Interviewer: The target is a type II toxin-antitoxin system PemK/MazF family toxin from Bacillales: MAKQDTYENGEVFYAFMRYKDHENGVGKDRPVVALKDPETETWQALKITSQIDKKLNHKYGYLMEDWEESGLTSPSIIKCNIEDIEEINPSHIRKKIGELTHRDLTGLLVKLIKVRQVEYQREQRKIQDFEV

The starting nanobody, numbered sequentially along its chain, is: EVQLVESGGGLVQAGGSLRLSCAASGSISIFLMMRWYRQAPGKQRELVASISIFGTINYVDSVKGRFTISRDNAENTLYLQMNSLKPEDTAVYYCWDLEFGKGNNSYWGQGTQVTVSS

Computed backbone of the complex, before any changes:
């Protein structure tokens, strides 16, 4: 039984995360942020990346202000794109490494809303193009 | 501290449409989840639609395909587009928001009447 079946918003863990659209079992251990989806009452893991030079990571992610205070070793982005978010699997949690500061948790939530709108608009364009 | 104000209700004939809005007044808040509820006289208040910060949307079966919930991040406003209205949709519609913060801070609007005549 994992001790990590209770969480708080903004907790940062080192955890195994699968690569999106890869073959079974392919992934790596990486830092993640836990956030609760209150609609489903499930805990979600958002991947953290140090690839802050990637333009798409800025478009679809939140650049942390206080990454060091949260237990990370380098400037980092929390990825907010829905395809990379997945429900926490307690057996994949390796250790807690910290928690977001209040300003980073607040900023993350704001960015998550914005990214959902960007993704929604992108999906609407695909539907529109398909109907032509 | 947060006041929710619904608008857009009214009287409409069956088959018609209405768009409800819910605006948060006061300081800007982050809402983890936003919902529409409705209550007909003598009945329990029931969930109509919800949208979470993750974009997870849920509808009660009786409105699926007819109602659409959405939020406008720029104006911090929740919408409910109601199409193909039926008399059984007659109710007071309430918005409900779950504010981010310590504890479970939730807020109700005052309600807006929707009346659908046959």
């Amino acid at each position: 039984m994992a001790k990590q079946d209770t969480y708080e918003n903004g907790e940062v863990f080192y955890a195994f995360m699968r690569y999106k659209d890869h073959e079974n079992g392919v992934g790596k251990d990486r830092p993640v942020v836990a956030l609760k989806d209150p609609e489903t009452e499930t805990w979600q893991a958002l991947k953290i990346t140090s690839q802050i030079d990637k333009k798409l990571n800025h478009k679809y992610g939140y650049l942390m202000e206080d990454w060091e205070e949260s237990g990370l070793t380098s400037p980092s982005i929390i990825k907010c794109n829905i395809e990379d978010i997945e429900e926490i699997n307690p057996s994949h949690i390796r250790k807690k490494i910290g928690e977001l500061t209040h300003r980073d948790l607040t900023g993350l939530l704001v960015k998550l809303i914005k990214v959902r709108q960007v993704e929604y608009q992108r999906e609407q364009r695909k539907i529109q193009d398909f109907e032509v | 501290e947060v006041q929710l104000v619904e608008s857009g209700g009214g009287l409409v004939q069956a088959g018609g449409s209405l768009r409800l809005s819910c605006a948060a007044s006061g300081s800007i808040s982050i809402f983890l989840m936003m919902r529409w509820y409705r209550q007909a006289p003598g009945k329990q208040r029931e969930l109509v639609a919800s949208i979470s910060i993750f974009g997870t949307i849920n509808y009660v079966d009786s409105v699926k395909g007819r109602f659409t919930i959405s939020r406008d991040n720029a104006e911090n406003t929740l919408y409910l587009q109601m199409n193909s209205l039926k008399p059984e949709d007659t109710a007071v519609y309430y918005c409900w928001d779950l504010e981010f913060g310590k504890g479970n801070n939730s807020y109700w609007g005052q309600g807006t009447q929707v009346t659908v005549s046959s």

Designer: All structures and binding outcomes here are computer predictions, with nothing measured.

Interviewer: What happens in the first round, with Phe100→Val in the binder's CDR3?

Designer: Phe100 rests against target Leu105 and Leu109. Predicted binding is far weaker with valine, and no reliable complex emerges. Valine is hydrophobic too, but probably too short to cover those leucines.

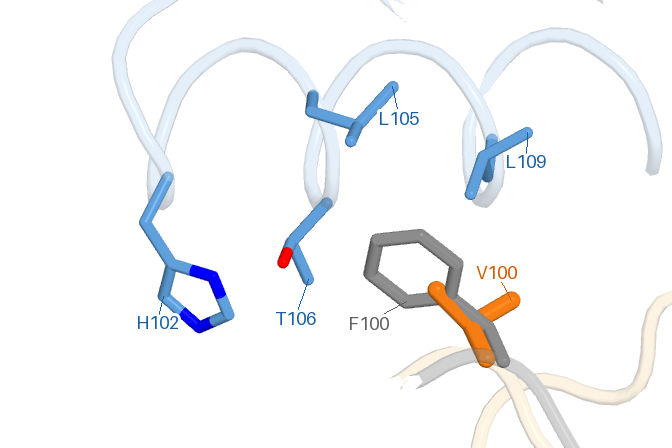
Phe100→Val beside target Leu105 and Leu109, with the old side chain gray, the new one orange and target residues blue. Dashes in these pictures mark polar contacts in a single prediction; the discussion ignores those that don't recur across predictions.

Interviewer: And Ile53→Phe/Phe100→Leu?

Designer: Ile53, in CDR2, sits against Leu109, Leu112 and Ile113 on a target helix, near Phe100's leucines. The pair is predicted to be very harmful, leaving the binding mode uncertain. A ring at 53 might crowd the helix, or leucine might underfill position 100.

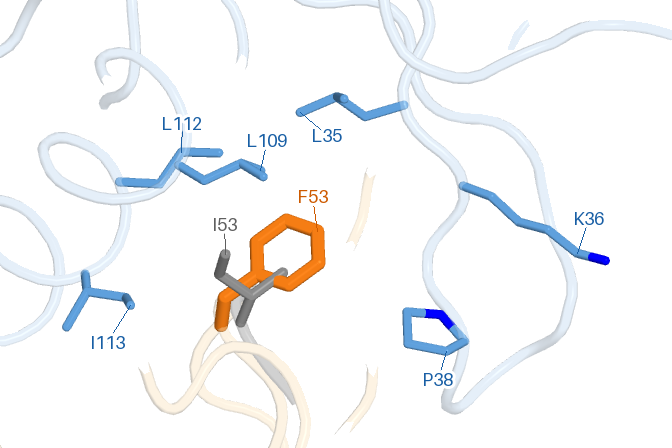
Ile53→Phe near target Leu109, Leu112 and Ile113.

Interviewer: What about Ser52→Asn, also in CDR2?

Designer: Ser52 hydrogen-bonds to target Asp37. The variant is a much poorer predicted binder, with no dependable placement. Asparagine can donate hydrogen bonds too, so its extra bulk may be the trouble.

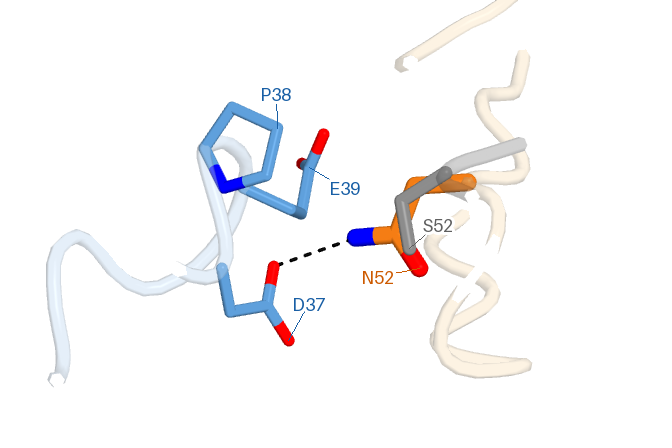
Ser52→Asn near target Asp37, Pro38 and Glu39.

Interviewer: How does Phe100→Ile fare?

Designer: It replaces the ring lying on target Leu105 and Leu109, and is expected to hurt badly. The model cannot settle on a complex. As with valine, a branched aliphatic chain seems a poor substitute for a broad aromatic face.

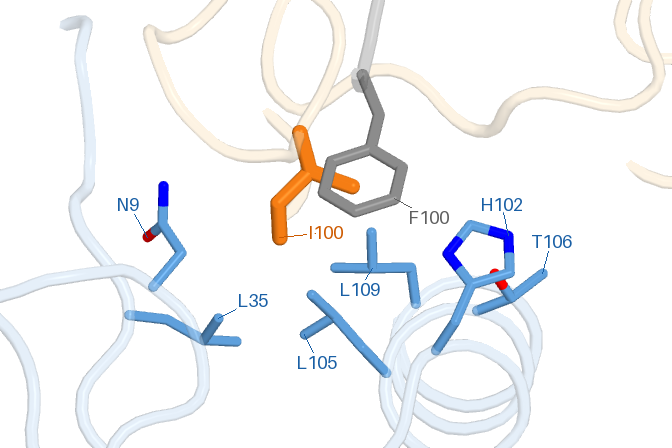
Phe100→Ile beside target Leu105, Thr106 and Leu109.

Interviewer: And Arg35→Asn, at the end of CDR1?

Designer: Arg35 only grazes target Glu39, yet the predicted effect is strongly negative, with no trustworthy docking. So light a contact hardly explains that, though losing a positive charge near an acidic loop may matter.

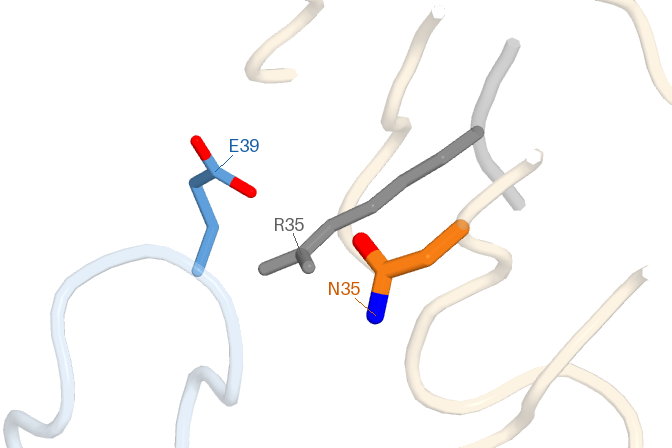
Arg35→Asn with target Glu39.

Interviewer: What comes of Ser50→Glu/Phe100→Leu?

Designer: Ser50, in CDR2, hydrogen-bonds to target Glu39, while Phe100 covers the two leucines. Predicted binding is much weaker, again without a credible arrangement. Glutamate could repel Glu39, but the missing ring might be enough alone. The starting sequence remains the working design.

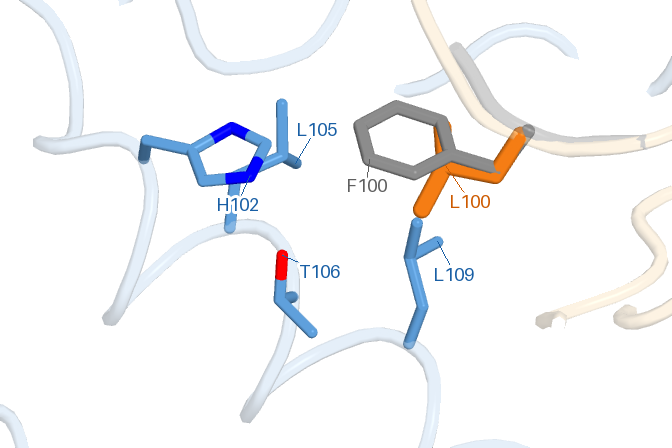
Phe100→Leu overlaid on the earlier pose, near target Leu105 and Leu109.

Interviewer: Next is Ser29→Ile/Gly55→Tyr. What do those positions touch?

Designer: Ser29, in CDR1, has no lasting target contact, and Gly55, in CDR2, brushes target Arg116. The pair is predicted to be helpful and becomes the working design. Neither new side chain holds a steady contact, but the nanobody shifts: its Phe54 gains target Ile113 and Arg116, while its Ser50 loses the bond to Glu39. The benefit may be indirect, and this round cannot assign it to either mutation.

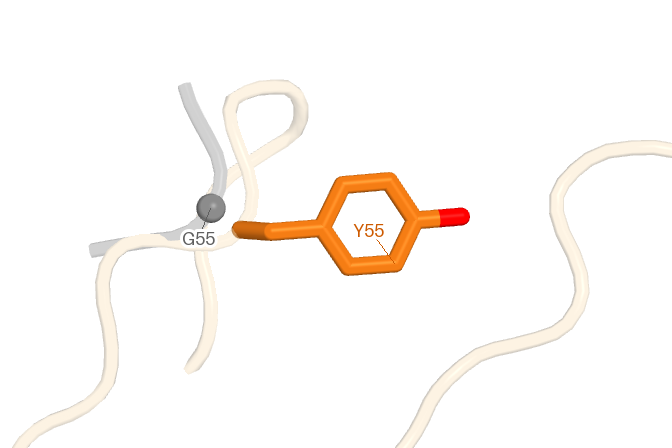
Gly55→Tyr with the old binder overlaid on the new pose, and no target residue close enough to draw.

Interviewer: And Thr56→Val/Gly101→Leu?

Designer: Thr56, in CDR2, leans on target Glu39, and the backbone of Gly101, in CDR3, hydrogen-bonds to target Asn9. Predicted binding is about the same, so neither is kept. Valine still meets Glu39 and leucine reaches target His102, but Phe54 loses its new helix contacts as the pose moves. Gains and losses may cancel.

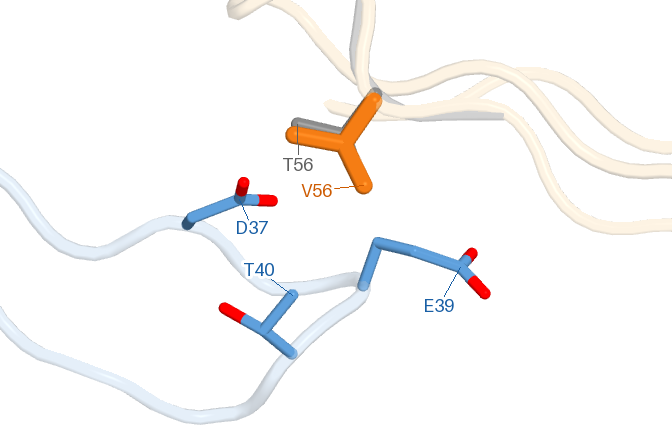
Thr56→Val near target Asp37, Glu39 and Thr40, with the old binder overlaid on the new pose.

Interviewer: What about Arg35→Lys/Asn58→Asp?

Designer: Arg35 now skims target Pro38 and Glu41, and Asn58, in CDR2, has no stable partner. The pair is predicted to be harmless but brings no gain, and is dropped. Neither replacement holds the target steadily. Lysine's retained positive charge may be why it is tolerated where asparagine was not.

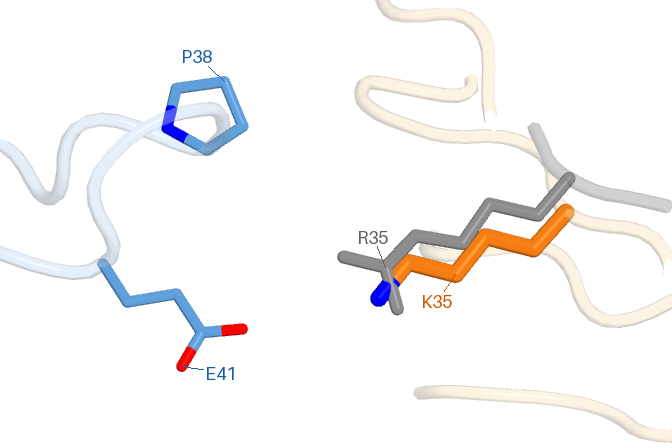
Arg35→Lys near target Pro38 and Glu41.

Interviewer: What does Leu32→Ala do in CDR1?

Designer: Leu32 lies against target Pro38 and Leu109. The alanine variant is a better predicted binder and becomes the working design. Alanine only just reaches Pro38, but the nanobody resettles, restoring hydrogen bonds from its Ser50 and Ser52 to target Glu39 and Asp37. Leucine may have been propping the surfaces apart.

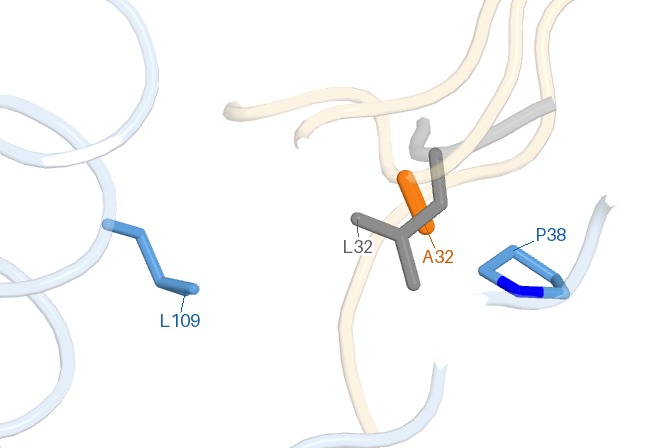
Leu32→Ala with target Pro38 and Leu109.

Interviewer: And the reversion Tyr55→Gly?

Designer: In the current pose, Tyr55 lies along target Arg116, Gln117 and Tyr120. Removing it is predicted to be very harmful. Glycine keeps only a faint contact with Arg116, and neighboring Phe54 loses its backbone hydrogen bond to that residue. The ring apparently braces CDR2 against the helix, so tyrosine stays.

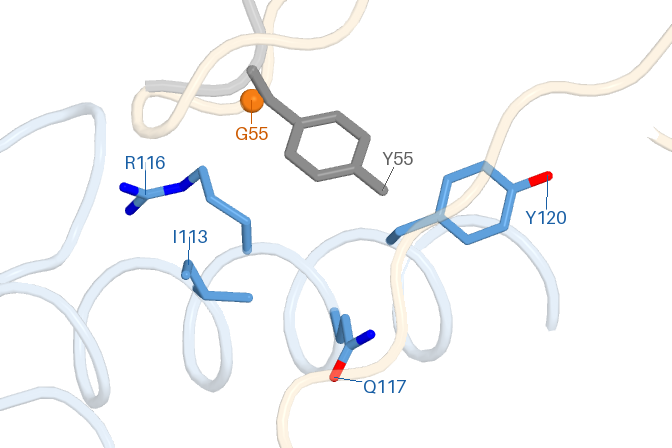
Tyr55→Gly near target Arg116, Gln117 and Tyr120.

Interviewer: How about Ser52→Gly/Thr56→Gly?

Designer: Both residues hydrogen-bond to target Asp37, and Thr56 also touches Glu39. Predicted binding is stronger, and this becomes the working design. The glycines make only glancing contacts, 52 with target Ile113 and Arg116, and 56 with Ile82 and Arg116. But the pose changes: binder Met34 reaches Ile113, and Arg35 forms a salt bridge with Glu39. A trimmer, more flexible CDR2 plausibly allows this seating.

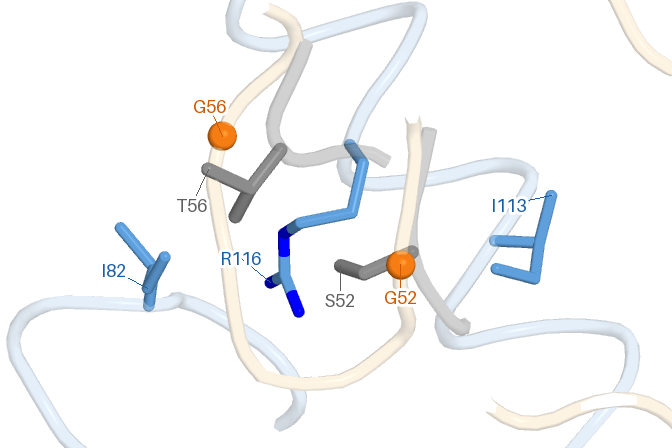
Ser52→Gly/Thr56→Gly near target Ile82, Ile113 and Arg116, with the old binder overlaid on the new pose.

Interviewer: What happens with Gly52→Lys/Ile53→Asn?

Designer: Gly52 sits lightly by target Ile113 and Arg116. Ile53 nestles against Leu112 and Ile113, its backbone bonded to Arg116. The predicted effect is strongly negative, and no convincing complex forms. Lysine would bring bulk and positive charge near an arginine, while asparagine would put a polar group on a hydrophobic patch. Either could be responsible.

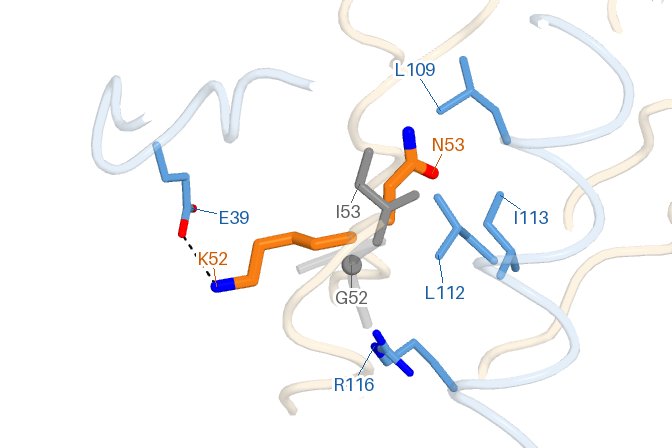
Gly52→Lys/Ile53→Asn near target Leu112, Ile113 and Arg116.

Interviewer: And Ala32→Leu/Gly56→Thr?

Designer: Ala32 now rests on target Pro38, and Gly56 grazes Ile82 and Arg116. This is a far poorer predicted binder. Leucine reaches target Leu109 and threonine meets Glu39, but the nanobody shifts, losing Arg35's salt bridge and the contacts of its Met34 and Ile51 with Ile113. The added bulk seems to displace it.

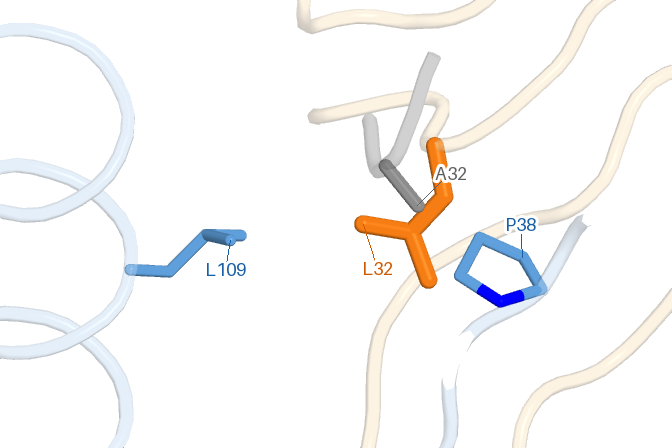
Ala32→Leu with target Pro38 and Leu109.

Interviewer: What about Ala32→Leu/Met33→Leu?

Designer: Ala32 sits on target Pro38, and its neighbor Met33 just reaches Glu39. The pair is expected to hurt considerably. Leu32 adds Leu109 and Leu33 presses on Glu39, yet the pose moves and the same salt bridge and Ile113 contacts disappear. Leu32 is the suspect, being common to both rounds.

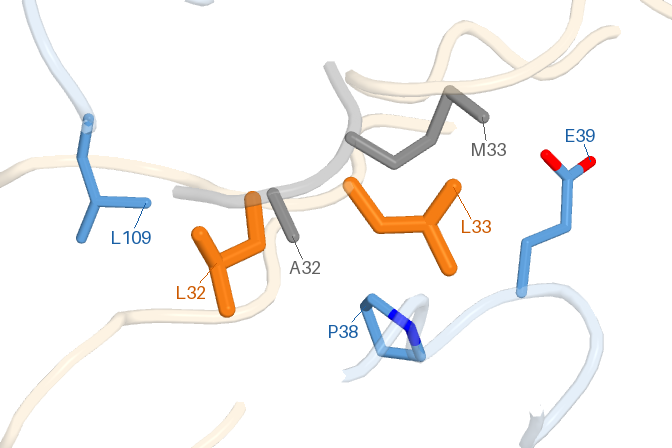
Ala32→Leu/Met33→Leu near target Pro38, Glu39 and Leu109.

Interviewer: And Gly56→Thr alone?

Designer: Gly56 has just its light touch on target Ile82 and Arg116. Predicted binding is far weaker with threonine. It settles on Glu39 and binder Ser50 regains its bond there, but the salt bridge and those two Ile113 contacts go. This isolates position 56, where even a modest side chain appears incompatible with the new seating.

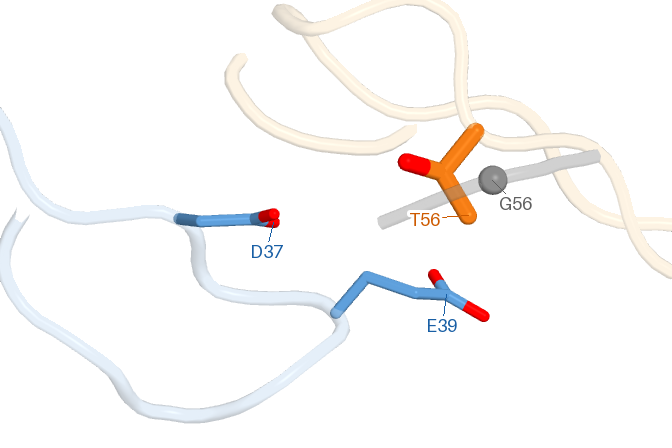
Gly56→Thr near target Asp37 and Glu39, with the old binder overlaid on the new pose.

Interviewer: What does Met33→Leu do by itself?

Designer: Met33 is at the fringe of target Glu39. The predicted effect is neutral, so methionine stays. Leucine makes fuller contact with Glu39 and binder Tyr55 gains a hydrogen bond to it, while Ile51 loses target Ile113. That points to Leu32 as the likely problem in the earlier pairing.

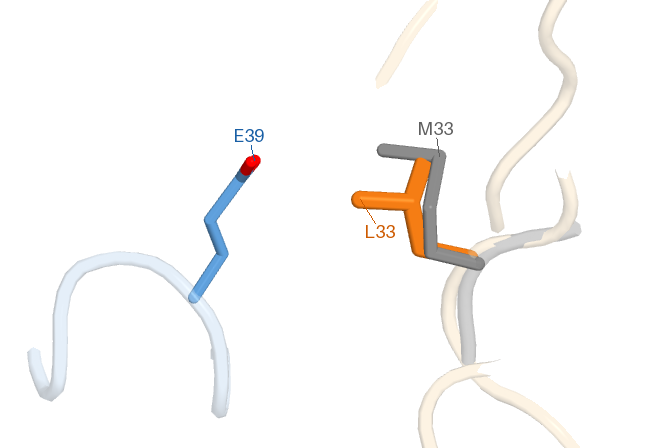
Met33→Leu with target Glu39.

Interviewer: And Met33→Leu/Gly52→Ser?

Designer: Met33 grazes target Glu39, and Gly52 grazes Ile113 and Arg116. Predicted binding is essentially unchanged, and the pair is not kept. Leucine again meets Glu39, serine brushes Arg116, and binder Ile51 loses its helix contacts. Since serine is tolerated, Gly56 probably supplied most of the double glycine's benefit.

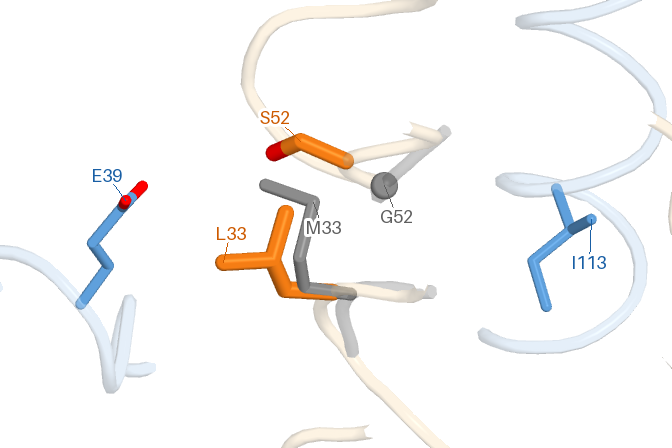
Met33→Leu/Gly52→Ser near target Glu39 and Ile113.

Interviewer: Which design comes out best overall?

Designer: The one carrying Ser29→Ile/Leu32→Ala/Ser52→Gly/Gly55→Tyr/Thr56→Gly. It is a far better predicted binder than the start, with a confidently modelled interface: EVQLVESGGGLVQAGGSLRLSCAASGSIIIFAMMRWYRQAPGKQRELVASIGIFYGINYVDSVKGRFTISRDNAENTLYLQMNSLKPEDTAVYYCWDLEFGKGNNSYWGQGTQVTVSS

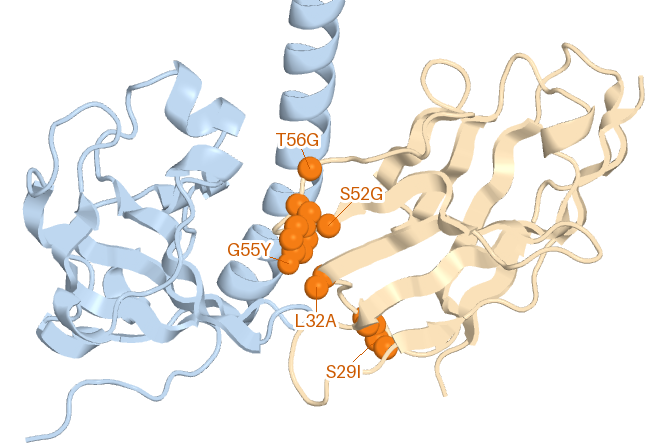
The final complex, with the target pale blue, the binder pale orange and side chains that differ from the start as orange spheres.

Interviewer: So what does this target want from a binder?

Designer: The predictions favor hydrophobic cover along the target helix from Thr106 to Tyr120. Binder Ile30 and Phe100 cover Leu109, Met34, Ile51 and Ile53 gather around Ile113, and Ile57 and Tyr59 meet Tyr120. Phe54 lies across the target strand from Leu35 to Asp37. The adjoining acidic stretch suits a positive charge and hydrogen-bond donors: Arg35 pairs with Glu39, Tyr55 bonds to Asp37, and Asn104 to Glu41. Several of these positions are never varied, so their roles rest on modelled contacts alone.

The clearest predicted preferences are aromatic rings at binder positions 55 and 100, and room elsewhere: alanine at 32, glycine at 56, and glycine or serine at 52. Avoid added bulk at those three small sites, aliphatic replacements for Phe100, and loss of the charge at 35. Keeping Ile53 and avoiding an acid at 50 also look prudent, though that evidence comes only from paired mutations.